Scientist: A glutamate in one of the target's loops is ringed by antibody heavy-chain residues. The target is a mannose-6-phosphate isomerase-like protein of the cupin superfamily: MGERFQVKRIQVKPRAKLSVQLHRHRAEHWVVVQGVAEVLNGDKTMTLLENESTYIPIGAKHALSNPSDTELLEIIEVQTGSYLGEDDIVRFEDDYGRV

The starting Fv, with heavy (HC) and light (LC) chains each numbered sequentially, is: VH: QVQLQESGPGLVAPSQSLSITCTVSGFSLTDNHVNWVRQPPGKGLEWLGMITLSGSKYYNSALKSRLSISKDNSKSQVFLKMNSLHTDDTARYYCARIPSHSLDYWGQGTTVTVSS VL: DIVLTQSPASLSASVGETVTITCRASGNIDELVAWYQQKQGKSPQLLVYYTDNLEDGVPSRFSGSGSGTQYSLKINSLQPDDFGSYYCQHGPVPITFGGGTKLEIK

Co-folded model of the target and the binder:
Amino acid sequence: MGERFQVKRIQVKPRAKLSVQLHRHRAEHWVVVQGVAEVLNGDKTMTLLENESTYIPIGAKHALSNPSDTELLEIIEVQTGSYLGEDDIVRFEDDYGRV
Amino acid sequence: QVQLQESGPGLVAPSQSLSITCTVSGFSLTDNHVNWVRQPPGKGLEWLGMITLSGSKYYNSALKSRLSISKDNSKSQVFLKMNSLHTDDTARYYCARIPSHSLDYWGQGTTVTVSS
Amino acid sequence: DIVLTQSPASLSASVGETVTITCRASGNIDELVAWYQQKQGKSPQLLVYYTDNLEDGVPSRFSGSGSGTQYSLKINSLQPDDFGSYYCQHGPVPITFGGGTKLEIK
């Protein structure tokens, strides 16, 4: 059981960010539990405070960054979908040349 | 009933430090973020910083080297400290609550004059 | 950081008129705009959040609109009590305010 969901705790150090990515078979739900998140979700950029959340549909480009110089960002990510393998990822180069 | 009230020193000399206390009632500091905003006489509003539910702190980048925000959840108090005061730090200082993206409740503010 | 430019800086209008105050952002702010009224000698009070949602207790003659980089606050049928300054805001981190618009009632 749990084949259609997985829960992760993600910690993002000060100034760090995760690359722009999408998933072909899963959606994600992000809840901020500590700190402030800068989020790309599809074509929207948003700032999430603690207890706020966003739904990332299957196929939507998304990114997560911690804009603080000093504070930890922590989110809970709930993945849902027909396939939750870690190989279900498409990464995009950002302004810093990461891909 | 949601209320915020600032208490500060009134008059402070240049180069000294400013300490202001925001006392809140009608909500818990574990459930709401609190911001500091100032307004120089006859001028607009300037955000100073925020302390979150968990105690994470965010500051105006131009002022962050002089600012410190802290809180005591059990006393329902939020504290602002600003070091190395200049006369242009003369302003009315507000604390205000932000549940998400906007400041829905403000204190009445306390005036701080920085002068010899 | 986002810069918010309000216009006009000052405005005179008569009771019963309709006025519009604008707020232009230096970049897309995805409708995360709030509007505040500040009467002389008082604290700011929230009027509108997330572009077009009225705060509880705010008269329906106030309305907000906009998208992308261009946002507006509209006040229909001005009342004497509407005199004061108006500020737009983007946030929540950092919070940025517009320069303000002083509204005087003729």

Colleague: That is target Glu50, hydrogen-bonded by HC Thr52, Leu53 and Ser54. Nearby, HC Tyr58 lies over target Gly35 and Val36, while HC His33 and LC Pro92 flank target Leu49. All structures and binding outcomes here are computed, with no experiment behind them.

Scientist: Take proline in place of both HC Thr52 and HC Ile98. Gain, loss or neutral?

Colleague: A large predicted loss, with no reliable placement on the target. Proline lacks the hydroxyl Thr52 offers target Glu50. Ile98 only grazes target Leu49, but either proline could distort its loop.

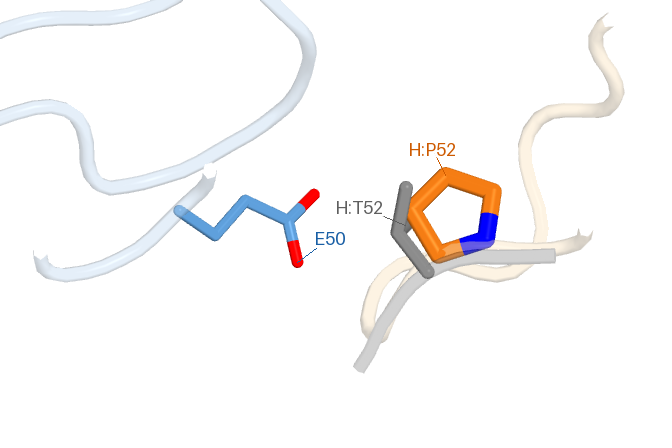
Proline in place of HC Thr52, overlaid on the earlier pose by target Glu50, with the old side chain gray, the new orange and the target blue. Only one of the repeated predictions is pictured each time, with dashes for its possible hydrogen bonds; the discussion ignores those that don't recur across predictions.

Scientist: How does affinity change with glutamate in place of HC Leu53 and methionine in place of HC Ser100?

Colleague: Predicted affinity falls sharply. Glu53 hydrogen-bonds to target Asn51 but loses the backbone bond to target Glu50 and brings negative charge beside it, probably causing repulsion. Met100 gives up serine's bond to target Glu52, although HC His101 gains one.

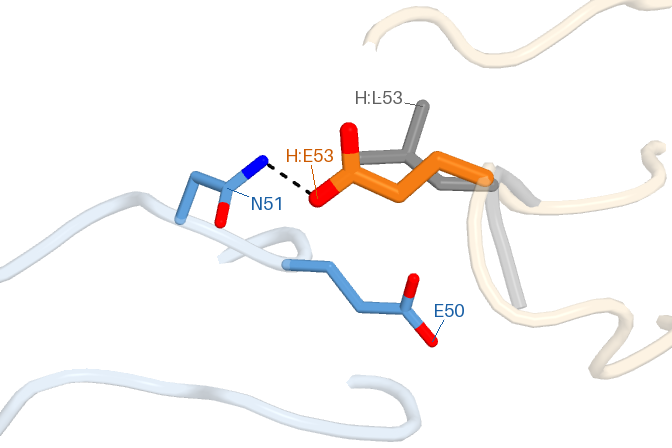
Glutamate in place of HC Leu53, with target Glu50 and Asn51.

Scientist: Would arginine in place of HC Tyr58 and isoleucine in place of LC Pro92 bind better or worse?

Colleague: Worse, by prediction. Arginine still reaches target Val36 and Ser68, but loses tyrosine's contacts with Gly35 and Glu71 and its bond to the Val36 backbone. Ile92 loses proline's close fit against target Thr47 and Leu49. Either could contribute.

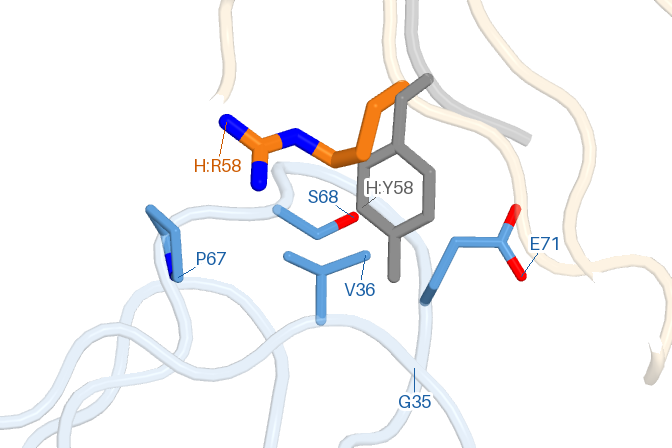
Arginine in place of HC Tyr58, with target Gly35, Val36, Pro67, Ser68 and Glu71.

Scientist: Aspartate in place of HC Ser54, threonine in place of HC Ser100: good idea or bad?

Colleague: Bad; modelled binding drops steeply, and no trustworthy pose emerges. Both serines hydrogen-bond to target glutamates. Threonine retains a hydroxyl, whereas aspartate would face target Glu50 with a like charge, making it the likelier cause.

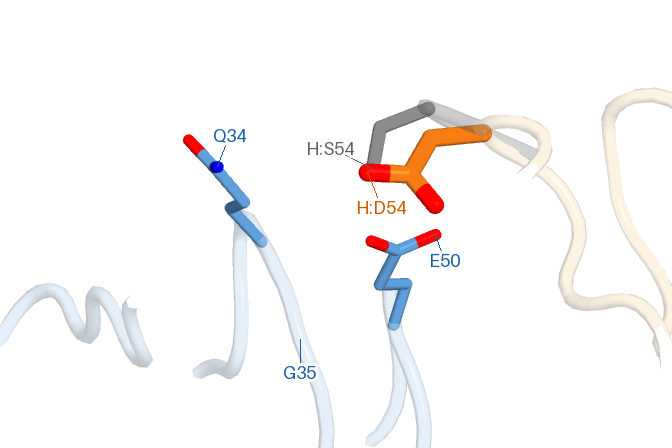
Aspartate in place of HC Ser54, with target Gln34, Gly35 and Glu50.

Scientist: Briefly, what should threonine in place of HC Ser54 and leucine in place of LC Val33 do?

Colleague: They are expected to enhance binding, and this becomes the working design. Thr54 keeps both backbone and side-chain bonds to target Glu50 and adds packing, plausibly through its methyl group. HC His101 loses its bond to target Thr47. Leu33 makes no lasting contact, though it could help indirectly.

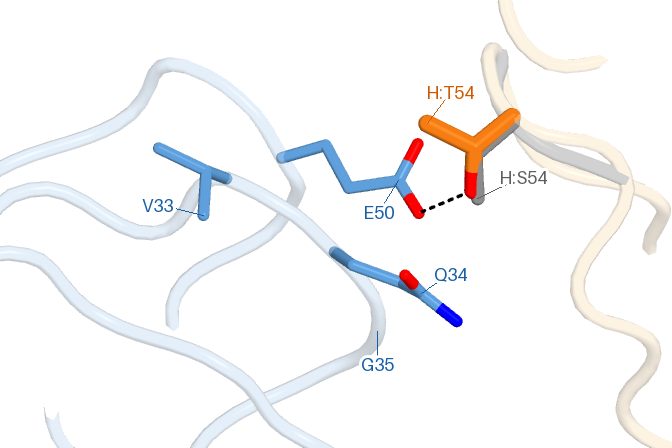
Threonine in place of HC Ser54, with target Val33, Gln34, Gly35 and Glu50.

Scientist: If built, would valine in place of HC His33 and tyrosine in place of HC Leu53 beat the working design?

Colleague: Probably not; it is predicted to fall far short. The shorter valine no longer reaches target Leu49. Tyr53 touches target Glu50 and Asn51, but trades the bond from its own backbone for one to Glu50's backbone.

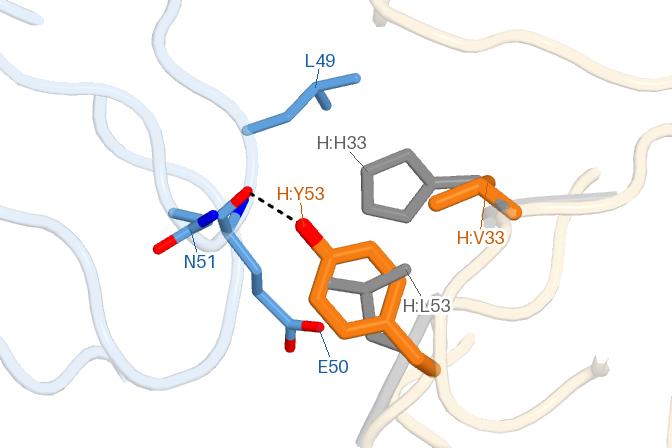
Tyrosine in place of HC Leu53 and valine in place of HC His33, with target Leu49, Glu50 and Asn51.

Scientist: How would you label valine in place of HC Thr54 with tyrosine in place of LC Asp30?

Colleague: A predicted loss. Valine has threonine's shape without its hydroxyl, so the side-chain bond to target Glu50 disappears. HC Lys57 also loses its backbone bond to target Glu71. Tyr30's new packing against target Lys44 and Thr45 apparently cannot compensate.

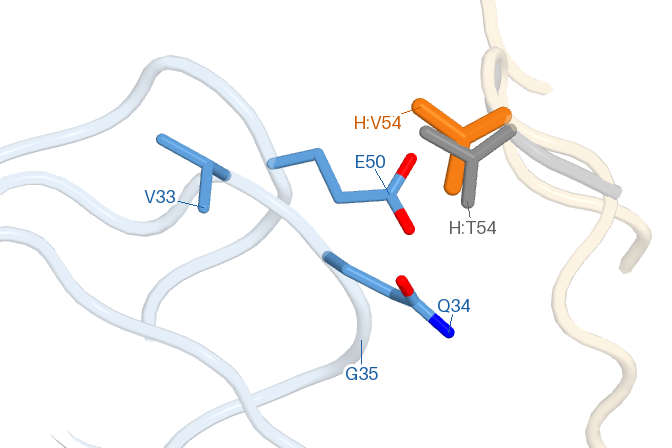
Valine in place of HC Thr54, with target Val33, Gln34, Gly35 and Glu50.

Scientist: What happens to affinity with methionine in place of HC Leu53 and asparagine in place of LC Asp30?

Colleague: Predicted affinity holds steady, so neither is kept. Flexible, uncharged Met53 preserves the target Glu50 contacts and reaches Asn51. Asn30 bonds to the target Thr45 backbone, while the HC Lys57 bond goes, perhaps offsetting those gains.

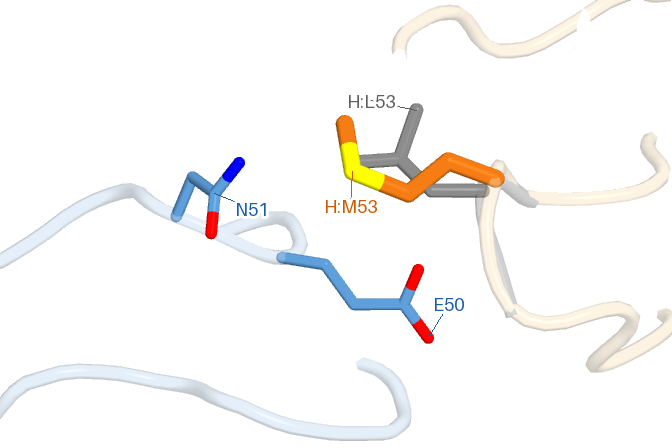
Methionine in place of HC Leu53, with target Glu50 and Asn51.

Scientist: Better or worse with histidine in place of HC Tyr58 and lysine in place of HC Ser100?

Colleague: Neither, computationally; the working design stays. The smaller ring still meets target Val36 and Glu71 but loses the Val36 hydrogen bond, and Lys100 merely brushes target Leu49 and Glu52. HC Ser56 and Lys57 also let go of target Glu71. These losses don't explain the even result.

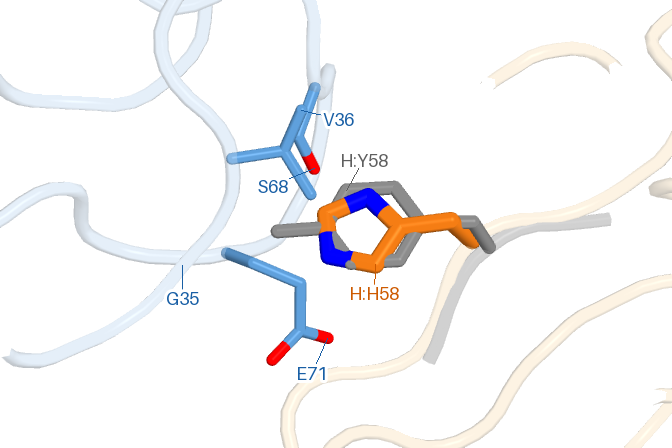
Histidine in place of HC Tyr58, with target Gly35, Val36, Ser68 and Glu71.

Scientist: Is valine in place of HC His33 with arginine in place of HC Tyr58 a good idea?

Colleague: No, predicted binding drops heavily. Val33 again misses target Leu49, and Arg58 retains only target Ser68. HC Leu53 also stops packing against target Glu50. Removing both rings probably leaves the nonpolar patch poorly covered.

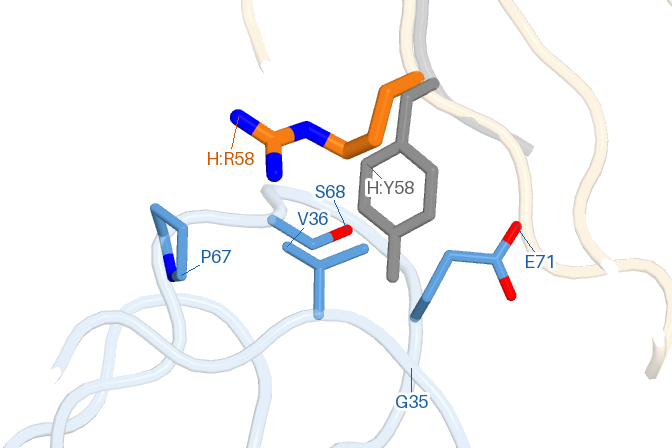
Arginine in place of HC Tyr58, with target Gly35, Val36, Pro67, Ser68 and Glu71.

Scientist: In short, what about alanine in place of HC Ser102 and lysine in place of LC Leu33?

Colleague: Binding is expected to improve, and both enter the working design. Neither position holds a steady target contact, before or after. However, HC His101 now rests against target Leu49 and hydrogen-bonds to Glu52, suggesting an indirect effect on its loop.

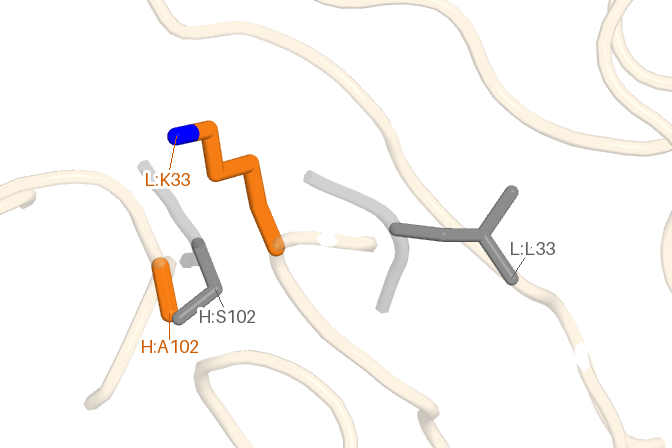
Alanine in place of HC Ser102 and lysine in place of LC Leu33, with no target residue near enough to draw.

Scientist: Would leucine in place of HC Met50, phenylalanine in place of LC Asp30 and aspartate in place of LC Pro92 overtake that design?

Colleague: Probably not; the prediction is much poorer. Asp92 loses target Thr47 and puts charge against nonpolar Leu49. Leu50 loses a faint touch on target Val36, while Phe30 leans on target Lys44. HC Ser100 and His101 both release target Glu52, which may add to the damage.

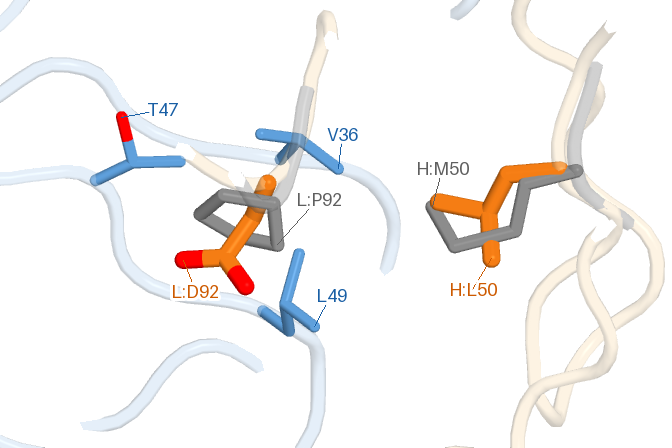
Aspartate in place of LC Pro92 and leucine in place of HC Met50, with target Val36, Thr47 and Leu49.

Scientist: Gain or loss for tyrosine in place of HC Leu53, phenylalanine in place of HC Tyr58 and isoleucine in place of LC Val93?

Colleague: A computed loss. Tyr53 drops the backbone bond to target Glu50, and Phe58, lacking a hydroxyl, cannot bond to target Val36. Ile93 covers Val36 as valine does. Since the His58 design tolerates losing that Val36 bond, I suspect Tyr53 more.

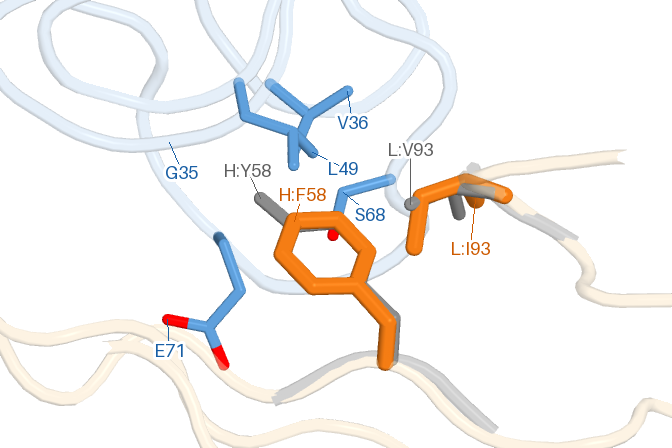
Phenylalanine in place of HC Tyr58 and isoleucine in place of LC Val93, with target Gly35, Val36, Leu49, Ser68 and Glu71.

Scientist: Describe the effect of aspartate in place of HC Ser56, phenylalanine in place of HC Tyr58 and tyrosine in place of HC His101.

Colleague: Predicted affinity plunges, leaving no dependable pose to inspect. Ser56 sits against target Glu71, so aspartate there might be repelled. The other replacements disturb hydrogen bonds to target Val36, Thr47 and Glu52, so the cause remains uncertain.

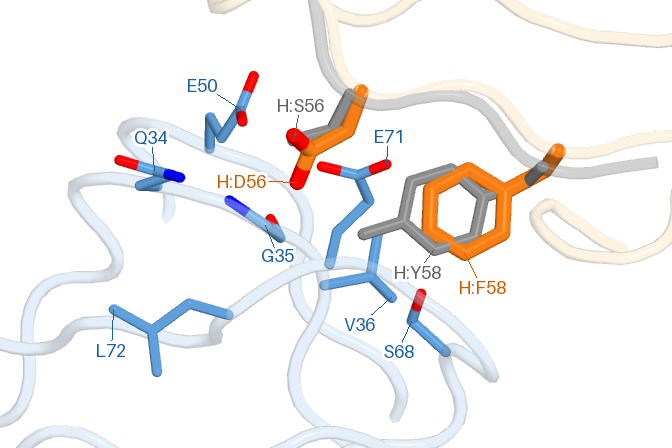
Aspartate in place of HC Ser56 and phenylalanine in place of HC Tyr58, with target residues including Val36, Glu50 and Glu71.

Scientist: Would asparagine in place of both HC Asp31 and LC Asp30 make it better or worse?

Colleague: Neither, by prediction, so they are not kept. HC position 31 has no stable contact either way. LC Asn30 again bonds to the target Thr45 backbone while HC Lys57 loses its Glu71 bond, possibly an even trade.

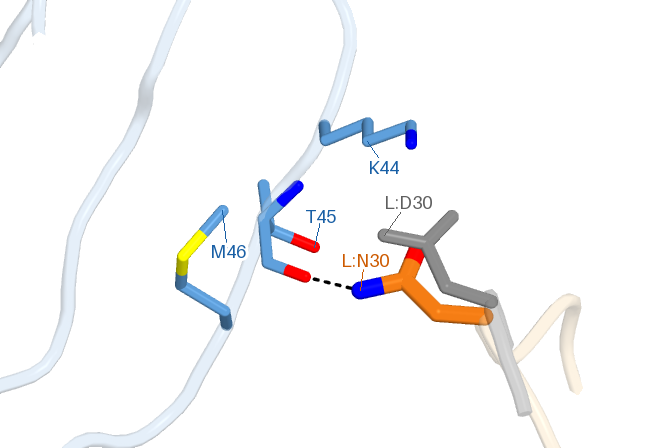
Asparagine in place of LC Asp30, with target Lys44, Thr45 and Met46.

Scientist: Methionine in place of HC Leu53, arginine in place of HC Ser100, glutamate in place of LC Leu32: good idea or bad?

Colleague: Good; predicted affinity rises, and all three are kept. Met53 lies against target Glu50 and Asn51 without the backbone bond. Arg100 forfeits the bond to target Glu52, and neither it nor LC Glu32 steadily touches the target. LC Asp30 gains a bond to the target Thr45 backbone, but the contacts don't fully explain the improvement.

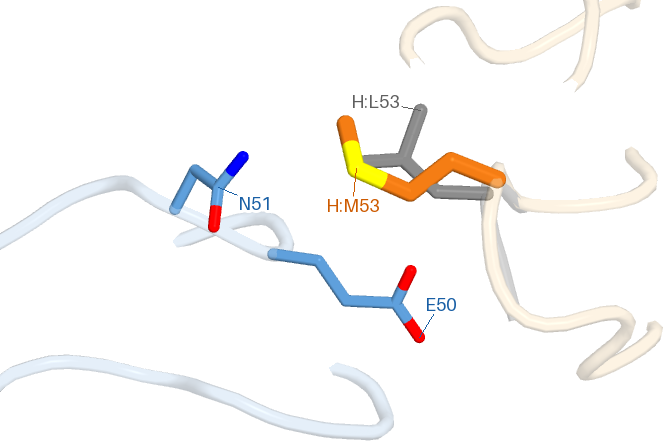
Methionine in place of HC Leu53, with target Glu50 and Asn51.

Scientist: Which design is best overall?

Colleague: That last one, predicted to bind far better than the start, with a confidently modelled interface. It carries HC Met53, Thr54, Arg100 and Ala102, plus LC Glu32 and Lys33: VH: QVQLQESGPGLVAPSQSLSITCTVSGFSLTDNHVNWVRQPPGKGLEWLGMITMTGSKYYNSALKSRLSISKDNSKSQVFLKMNSLHTDDTARYYCARIPRHALDYWGQGTTVTVSS VL: DIVLTQSPASLSASVGETVTITCRASGNIDEEKAWYQQKQGKSPQLLVYYTDNLEDGVPSRFSGSGSGTQYSLKINSLQPDDFGSYYCQHGPVPITFGGGTKLEIK

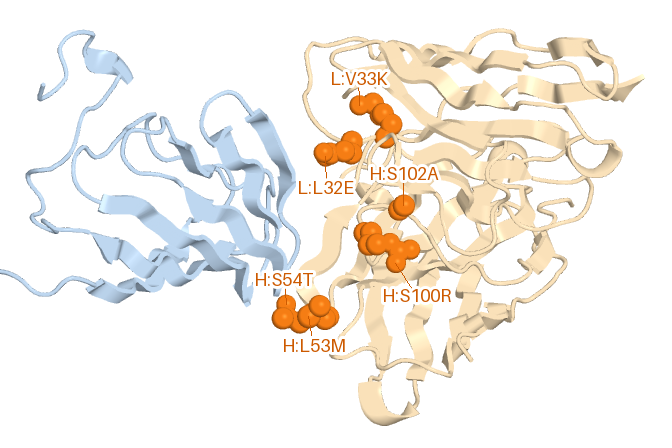
The final complex, target pale blue and binder pale orange, with side chains that differ from the start as orange spheres.

Scientist: So what does this target want?

Colleague: The predictions favor small hydroxyl side chains around target Glu50, namely threonine at HC 52 and 54, with leucine or methionine between them. They favor a ring at HC 58 over target Val36, alongside LC Val93, and HC His33, HC His101 and LC Pro92 around target Leu49. His101 also bonds to target Glu52, leaving HC 100 freer to vary, and HC Lys64 pairs with target Asp69.

They disfavor acids at HC 53, 54 and 56, near the target's glutamates, and at LC 92. Designs with valine at HC 33 or 54, tyrosine at HC 53, arginine at HC 58, or prolines at HC 52 and 98 also fare poorly. Because replacements always come in groups, each preference remains an inference.